Reshaping a minibinder against a bacterial metal-dependent hydrolase

The starting design was a 92-residue minibinder that laid its second and third helices and its C-terminal tail across a loop-rich surface of a bacterial metal-dependent hydrolase. All structures and binding effects here are model predictions, so experiments might show something different.

Target sequence: MILFIDQTYFIDTEKFFDVSIGLKNNSENPRAWYVDFPVIEPVRTATFVGSVAEGNAVNFRNITFNPHGHGTHIECLGHVTETVYSVNELFKDYFLRARLISLQPSTVFNKEFQEQDLVILKEHLEKTISSETECLMIRTLPNSEDKKHRNYSNTNFPYLHQDCVKVLDQLNVKHLIVDLPSVDREVDNGVLAFHKSFWKTNTDAPRFDRTITEFAYFPDEMPDGEYFLNMQVAPIENDAVPCRPLLFPVLNK

Starting binder sequence: MDGLDPDDLDNVKQYVELLEQQLEEIEQAYENGDISYQTYVSQSATVGQYLNMFEFYYDVKAAAQASDSDEGKKKLFRARRNFIHNLKYGFR

In silico complex, binder last:
Amino acid sequence: MILFIDQTYFIDTEKFFDVSIGLKNNSENPRAWYVDFPVIEPVRTATFVGSVAEGNAVNFRNITFNPHGHGTHIECLGHVTETVYSVNELFKDYFLRARLISLQPSTVFNKEFQEQDLVILKEHLEKTISSETECLMIRTLPNSEDKKHRNYSNTNFPYLHQDCVKVLDQLNVKHLIVDLPSVDREVDNGVLAFHKSFWKTNTDAPRFDRTITEFAYFPDEMPDGEYFLNMQVAPIENDAVPCRPLLFPVLNK
Amino acid sequence: MDGLDPDDLDNVKQYVELLEQQLEEIEQAYENGDISYQTYVSQSATVGQYLNMFEFYYDVKAAAQASDSDEGKKKLFRARRNFIHNLKYGFR
């Protein structure tokens, strides 16, 4: 089906990228923060087994997972505030203009931790983005498909320097999507510098209209450029929920 | 974790074994009907997460003691710092 965004631009609803990672109860599920895999299992009692394969009329299964540790999720400032604000209550921007860029993190010596880090710096953004966008999507290079199954615990995975927030502010970016388990350093002595700067949670004017989506995956066949985003979110009252970002290439007449 | 010494491999192993025993006790309590399904799942997820962290650190430390290599010493230095960090600040 062809949908017109405006008088100039349109999308084909049959041509899109799903940048979510499906939740699985096995080793094909990515992980961070030392979590075990998601649990998806039949309800079991002395007289009932919620499995058709085991002779029941229906499948009836419980799901246990951690949105932050188990895959593609959208989060609001409630992740780092005393009050656990709900992304389901705060996020209403289900249709957005979005831009994908691909960045190679720089190796930066970290004096505090006495090791080399892989860091996305503000200059990476400044060289790549010159115009406003509602949603910025960052593919980190190299882009291995292994990201869809990787255990990120103890990997010192790449992160964004907090000064990147200044560039995002200048470009009016309210929504950020990354293919990392976190925008902040895995080990940071509890500072959460990017999260707190982006949401201004250390101030009297916190930013309730901003979101971060983590654990996305941008396949190599998805070119950098302009997309129309349909952000699908689970209606769960929590600081983070599973999401399914659908990205439609923006086409011109 | 009173009594944990990250520099003592046998002490770290004792805590790995304690966490394994806690998982067994949680499962037994659920099978006995002493705890709810929700409590069983919640406690198992938490203890399992800490067990994974302790096992990772134990494995790095044991390998570093066995090989006595410069690469092993660097891995141990980072693993020890990260281990202590996670004990203090938790996960996110």
């Amino acid at each position: 089906m062809i949908l017109f965004i405006d008088q100039t631009y349109f999308i084909d609803t049959e041509k899109f990228f799903d940048v979510s990672i499906g939740l699985k109860n096995n080793s094909e599920n990515p992980r961070a923060w030392y979590v075990d895999f998601p649990v998806i299992e039949p309800v079991r009692t002395a007289t009932f087994v919620g499995s058709v394969a085991e002779g029941n009329a229906v499948n009836f299964r419980n799901i246990t997972f951690n949105p932050h540790g188990h895959g593609t999720h959208i989060e609001c400032l409630g992740h780092v505030t005393e009050t656990v604000y709900s992304v389901n209550e705060l996020f209403k921007d289900y249709f957005l203009r979005a831009r994908l860029i691909s960045l190679q993190p720089s190796t930066v010596f970290n004096k505090e931790f006495q090791e080399q880090d892989l860091v996305i710096l503000k200059e990476h953004l400044e060289k790549t983005i010159s115009s406003e966008t509602e949603c910025l999507m960052i593919r980190t290079l190299p882009n291995s498909e292994d990201k869809k199954h990787r255990n990120y615990s103890n990997t010192n995975f790449p992160y964004l320097h907090q000064d990147c927030v200044k560039v995002l502010d200048q470009l009016n970016v309210k929504h950020l999507i990354v293919d990392l388990p976190s925008v902040d350093r895995e080990v940071d002595n509890g500072v959460l510098a990017f999260h707190k700067s982006f949401w201004k949670t250390n101030t009297d004017a916190p930013r309730f209209d901003r979101t971060i989506t983590e654990f996305a995956y941008f396949p190599d066949e998805m070119p950098d450029g302009e997309y129309f985003l349909n952000m699908q979110v689970a209606p769960i009252e929590n600081d983070a929920v599973p999401c399914r970002p659908l990205l439609f290439p923006v086409l011109n007449k | 974790m009173d009594g944990l010494d990250p520099d003592d491999l046998d002490n770290v192993k004792q805590y790995v074994e304690l966490l394994e025993q806690q998982l067994e006790e949680i499962e037994q309590a659920y099978e006995n009907g002493d705890i709810s399904y929700q409590t069983y799942v919640s406690q198992s997820a938490t203890v399992g997460q800490y067990l994974n962290m302790f096992e990772f650190y134990y494995d790095v430390k044991a390998a570093a003691q066995a090989s006595d290599s410069d690469e092993g010493k660097k891995k141990l230095f980072r693993a020890r710092r990260n281990f202590i960090h996670n004990l203090k600040y938790g996960f996110r």

On the binder's helix 2, Y37 and V41 met target E41 and T64, while Q49, N52 and M53 gathered around target Y34. On helix 3, R78 and R81 formed salt bridges with target E115, and N82, H85 and Y89 followed the target loop from V187 to G190. The tail residues F91 and R92 both rested against target W33. Each candidate was made from the best design so far and compared with it.

The first candidate was V41L/Q49M/F56N/H85K. V41 had touched target T64 and F56 target N154, while Q49 and H85 hydrogen-bonded to the target backbone. The predicted outcome was a loss of affinity. N56 and K85 found hydrogen bonds to target N154 and N189, but the backbone bonds were gone and L41 only grazed target T64. The new bonds probably did not repay those losses.

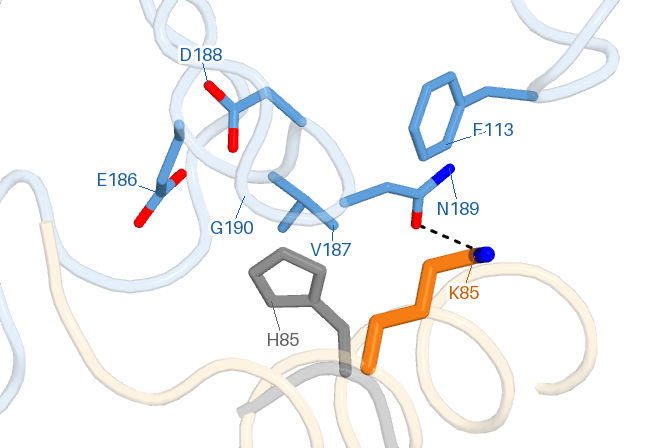
H85K, with the old side chain in gray, the new one in orange, and target residues including F113, V187 and N189 in blue. These views use one predicted model apiece and draw its polar contacts as dashes; a bond that most other predictions lack is treated as absent in the text.

In M53Q/R78A/R81W/F91I, the replacements fell on M53 and F91, both against target Y34, and on the arginines paired with target E115. This variant was expected to show weaker binding than the starting design. The new side chains all still touched the target, but the salt bridges to target E115 disappeared, as did the backbone bond from R92 to target H79. Losing these polar links may have been the cost.

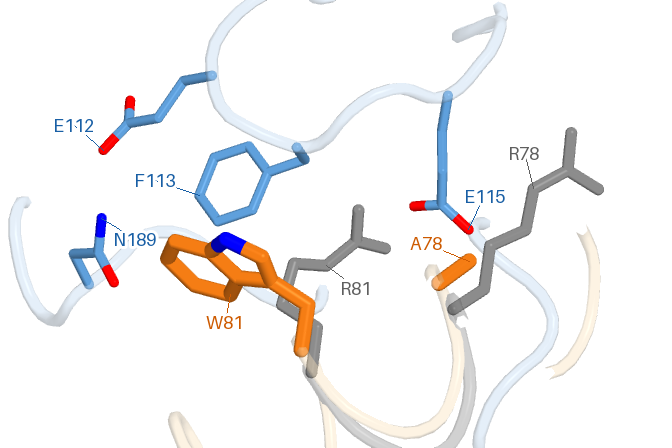
R81W and R78A near target F113, E115 and N189.

R78H alone replaced an arginine that formed a salt bridge with target E115. So edited, the binder was predicted to bind more strongly, and it became the best design so far. H78 lay against target E115 and hydrogen-bonded to it. Although R81 lost its salt bridge, N82 gained a hydrogen bond to target Y34 and Y89 another to the backbone of target N189, so the benefit may have come from how helix 3 settled as a whole.

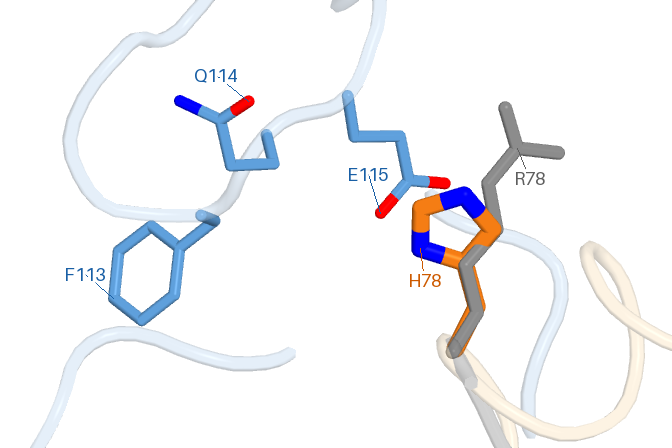
R78H beside target F113, Q114 and E115.

H85S shortened a side chain that lay on target V187 and N189 and bonded to that loop's backbone. Afterward, the modelled binder held on about as tightly as the best design so far, and the replacement was not kept. S85 hydrogen-bonded to target N189, while H78 gained contacts with target N154 and N156, perhaps offsetting the missing ring.

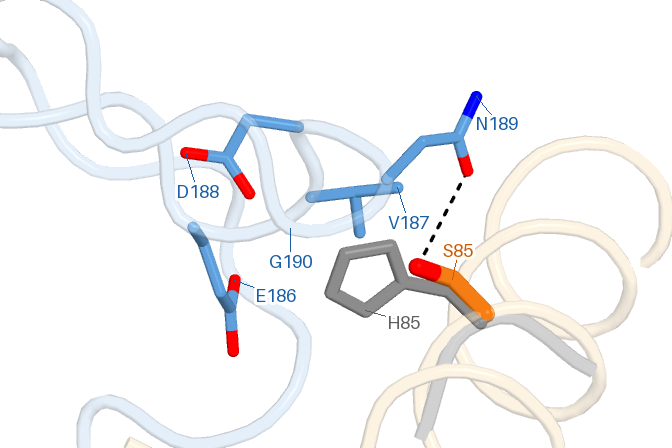
H85S beside target V187, D188 and N189.

A79V enlarged a helix 3 residue that only brushed target N154. The predicted result was a large loss of affinity. Valine added no real contact, and the hydrogen bond from N82 switched from target Y34 to target N154. A beta-branched side chain suits a helix less well than alanine and may have disturbed this neighbor.

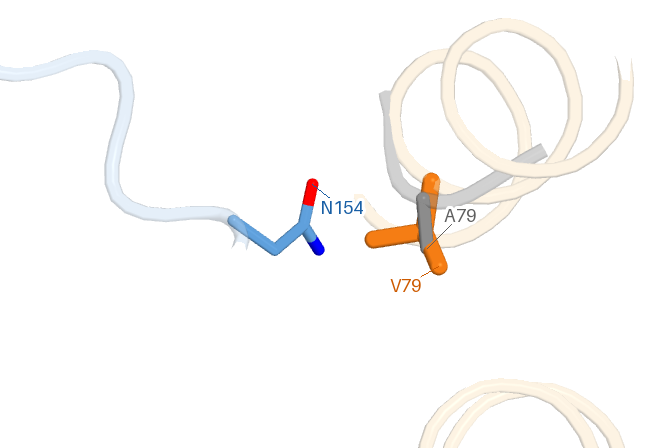
A79V near target N154.

M53Q/F56L/H85Q/F91W changed three hydrophobic residues around target Y34, along with the histidine on target V187 and N189. Its computed binding was far weaker than that of the best design so far. Q53, L56 and Q85 largely preserved the old contacts, but W91 kept target W33 and let go of target Y34. The larger ring may have fitted poorly, though it was never tried alone.

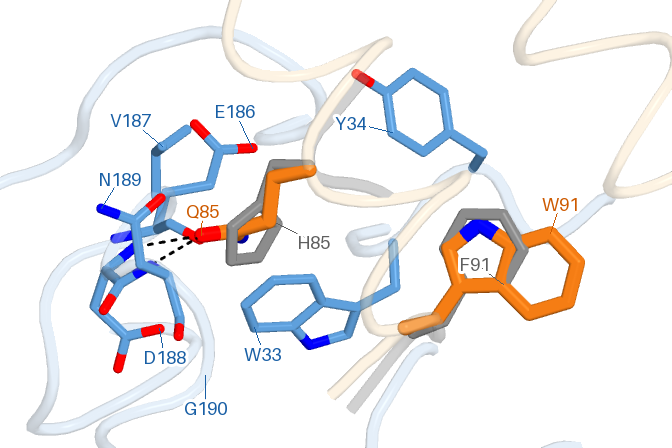
H85Q and F91W with target W33, Y34, V187 and N189.

Next came Y30E/F56L/R81P/R92Q. Y30 had scarcely reached target R44, F56 touched target Y34 and N154, R81 leaned on target F113, and R92 formed a salt bridge with target D188. With these replacements, the binder was expected to bind less strongly. Q92 kept much of the arginine's footprint and bonded to target S182, but lost the salt bridge. That loss could have contributed, as could strain from a proline within helix 3.

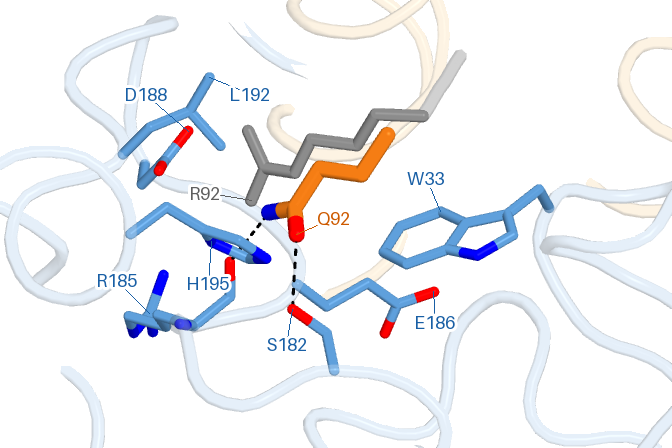
R92Q among target W33, S182, D188 and L192.

In N52R/H78R/N86Q/Y89F, the old N52 had hydrogen-bonded to target Y34 and D36, H78 to target E115, and Y89 to the backbone of target N189, while N86 skimmed target Y34. After the change, the predicted hold was far looser. R52 gained a salt bridge with target D36 and Q86 leaned on target Y34, but R78 merely touched target E115, and F89 lacked the hydroxyl for its backbone bond. The added charge pair apparently could not make up for the other changes.

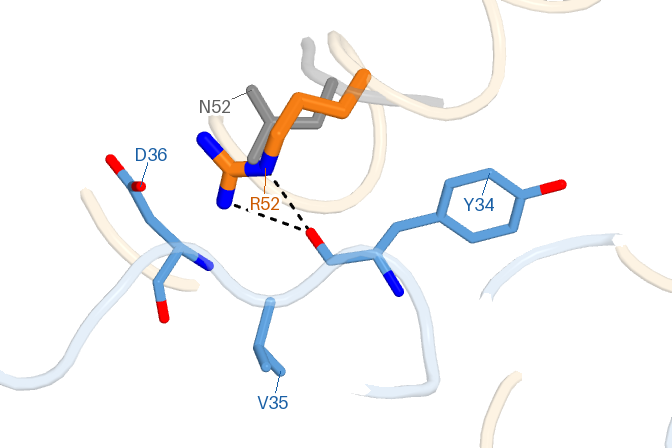
N52R beside target Y34, V35 and D36.

V41I/Q49H/F56L/R81K altered residues that touched, respectively, target T64, the target's W33 to V35 stretch, target Y34 and N154, and target F113. The prediction was a large drop in affinity. The binder could not be placed reliably on the target, so no contacts explained the result.

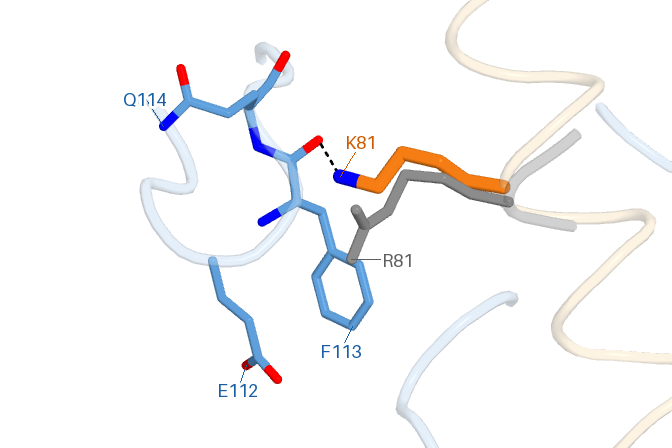
R81K with target E112, F113 and Q114.

Y37K replaced a helix 2 tyrosine that hydrogen-bonded to target E41 and rested on target N62. The variant was expected to bind on par with the best design so far and was set aside. K37 formed a salt bridge with target E41 but gave up the ring's contact, seemingly an even trade.

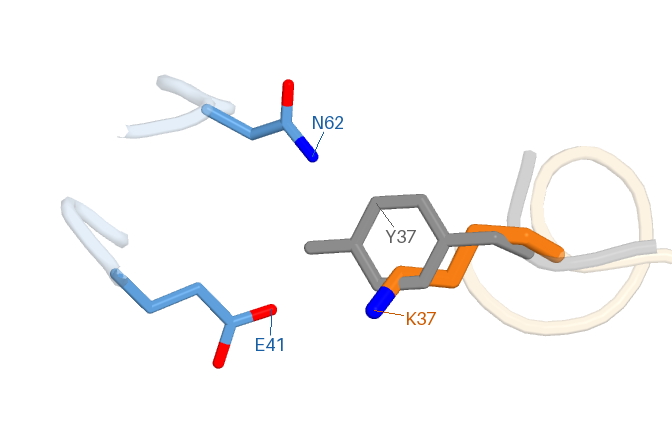
Y37K near target E41 and N62.

F91L changed the tail residue lying against target W33 and Y34. Edited this way, the binder was predicted to bind far less strongly. Leucine reached only target Y34, and the hydrogen bonds from H78 to target E115 and from N82 to target Y34 were lost. The flat phenyl ring probably spanned the target's aromatic pair and steadied helix 3 in a way leucine could not.

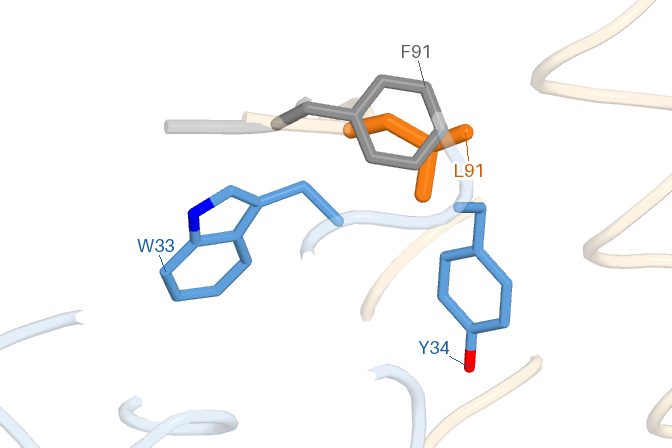
F91L beside target W33 and Y34.

Y30E/V41I/N52Q/F91Y involved Y30 near target R44, V41 on target T64, N52 bonded to target Y34 and D36, and F91 on target W33 and Y34. The resulting binder was modelled as holding on much more loosely. Q52 kept only its bond to target D36, Y91 touched only target W33, and N82 lost its bond to target Y34. Although N86 gained a bond to that tyrosine, the fit around it had probably suffered.

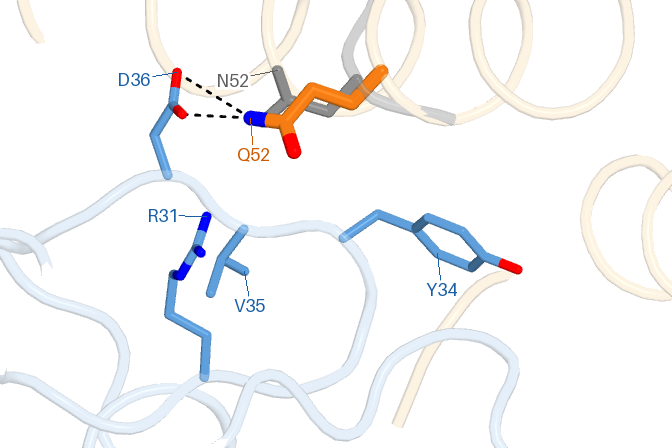
N52Q with target R31, Y34, V35 and D36.

F91Y on its own added a hydroxyl to the ring against target W33 and Y34. The computed outcome was a large loss of affinity. Y91 retained both neighbors, so its own contacts did not explain the drop. However, N82 again shifted its hydrogen bond to target N154 while N86 bonded to target Y34, suggesting that the hydroxyl upset the nearby polar network.

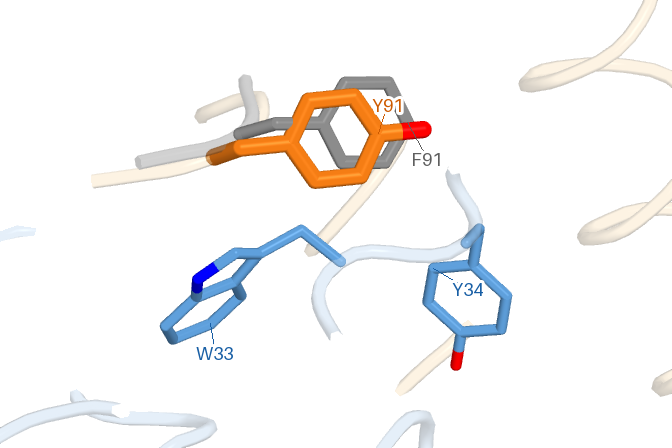
F91Y beside target W33 and Y34.

In Y37K/G48R/H78R/N86H, Y37 and H78 had hydrogen-bonded to target E41 and E115, while G48 and N86 had hardly reached target D36 and Y34. This variant was predicted to show stronger binding and became the best design so far. K37 paired with target E41, R48 lay against target D36, and H86 against target Y34. The restored R78 formed a salt bridge with target E115, touched target N154 and N156, and bonded to the backbone of target T155. Filling out marginal contacts plausibly helped, but no single replacement could be credited.

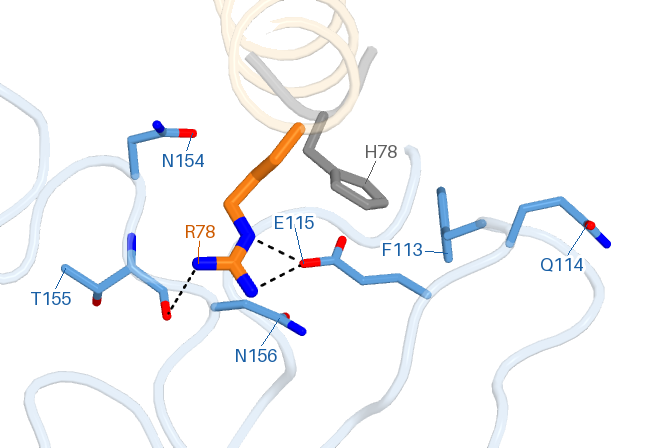
H78R among target E115, N154, T155 and N156.

N82I replaced an asparagine that now hydrogen-bonded to target Y34 and E186 and also touched target N154 and V187. With isoleucine there, the binder was expected to bind much less strongly. I82 still met target N154 and V187 but lost the hydrogen bonds and its contact with target Y34. The site evidently favored a polar amide over a hydrocarbon of similar size.

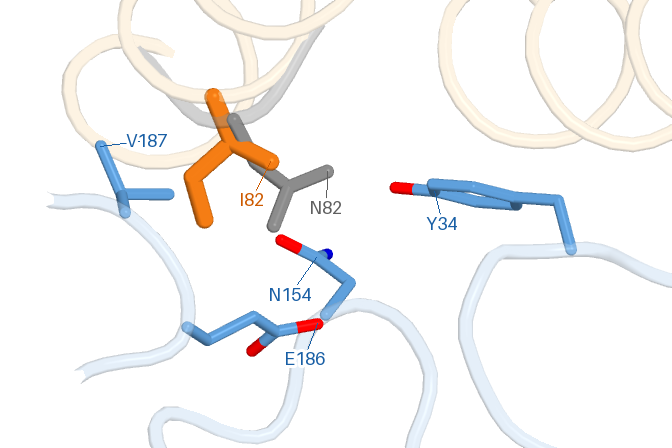
N82I among target Y34, N154, E186 and V187.

Q49R/N52P/F56M/R81Q changed the amides bonded to the backbone of target W33 and Y34, the ring on target Y34 and N154, and an arginine now only loosely near target F113. Afterward, the predicted grip was far looser than that of the best design so far. M56 kept its neighbors and Q81 bonded to the backbone of target F113, but R49 and P52 lost their backbone bonds. Proline may also have distorted helix 2.

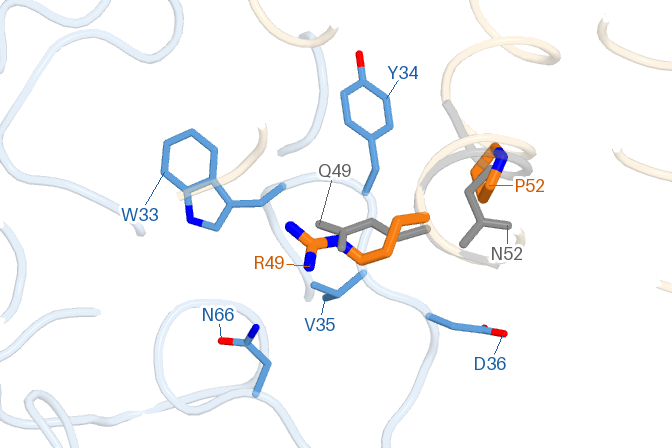
Q49R and N52P beside target W33, Y34, V35 and D36.

F56Y/F77I/H85W/Y89I exchanged four rings: F56 on target Y34 and N154, F77 on target Q114, and H85 and Y89, both bonded to the backbone of target N189. A large loss of affinity was predicted. Y56 gained a bond to target N154, but the isoleucines made little or no contact, the bonds to target N189 vanished, and N82 no longer bonded to target Y34. Helix 3 had probably lost its close fit.

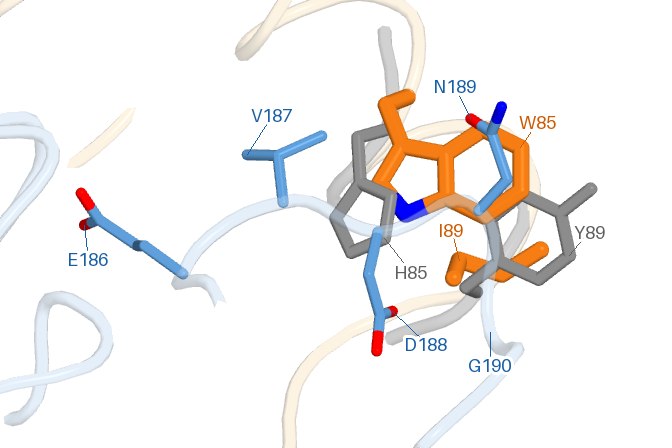
H85W and Y89I along target V187, N189 and G190.

The best design overall carried Y37K/G48R/N86H relative to the start, with position 78 back at arginine. Its interface was modelled with confidence, and its predicted binding was far better than the starting design's.

Final binder sequence: MDGLDPDDLDNVKQYVELLEQQLEEIEQAYENGDISKQTYVSQSATVRQYLNMFEFYYDVKAAAQASDSDEGKKKLFRARRNFIHHLKYGFR

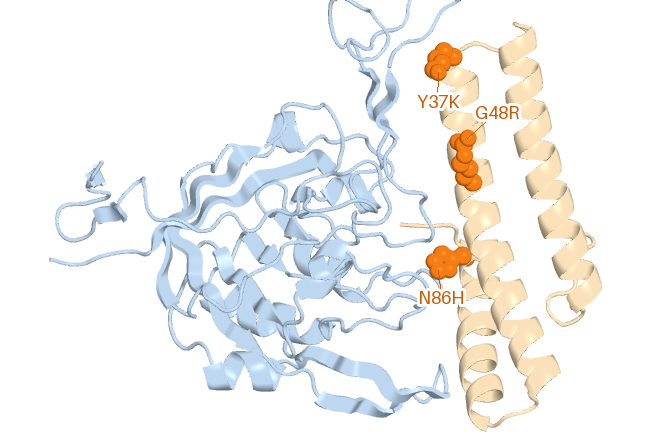
The final complex, with the target in pale blue, the binder in pale orange, and side chains that differ from the start as orange spheres.

The predictions favor a binder that surrounds target W33 and Y34. The clearest evidence is for phenylalanine at binder position 91, where leucine and tyrosine were each very costly, and asparagine at 82, where isoleucine was too. Every candidate that lost the bond from N82 to target Y34 fared far worse, including the one with valine in place of the small A79. The amides Q49 and N52, which bond to the target backbone, and the hydrophobic M53 and F56 also seem worth keeping, though they were only changed in groups.

Around that center, the predictions favor K37, R48, R78 and R92 facing the target's acidic E41, D36, E115 and D188, with H86 against target Y34 and hydrogen-bonding side chains at 85 and 89 for target N189. Some of these positions have latitude, since tyrosine served at 37, histidine at 78 and serine at 85, and a new salt bridge did not guarantee a gain. The changes to avoid appear to be prolines in the contacting helices, replacements that give up bonds to the backbone of target W33 and Y34, and anything else that unsettles the fit around that tyrosine.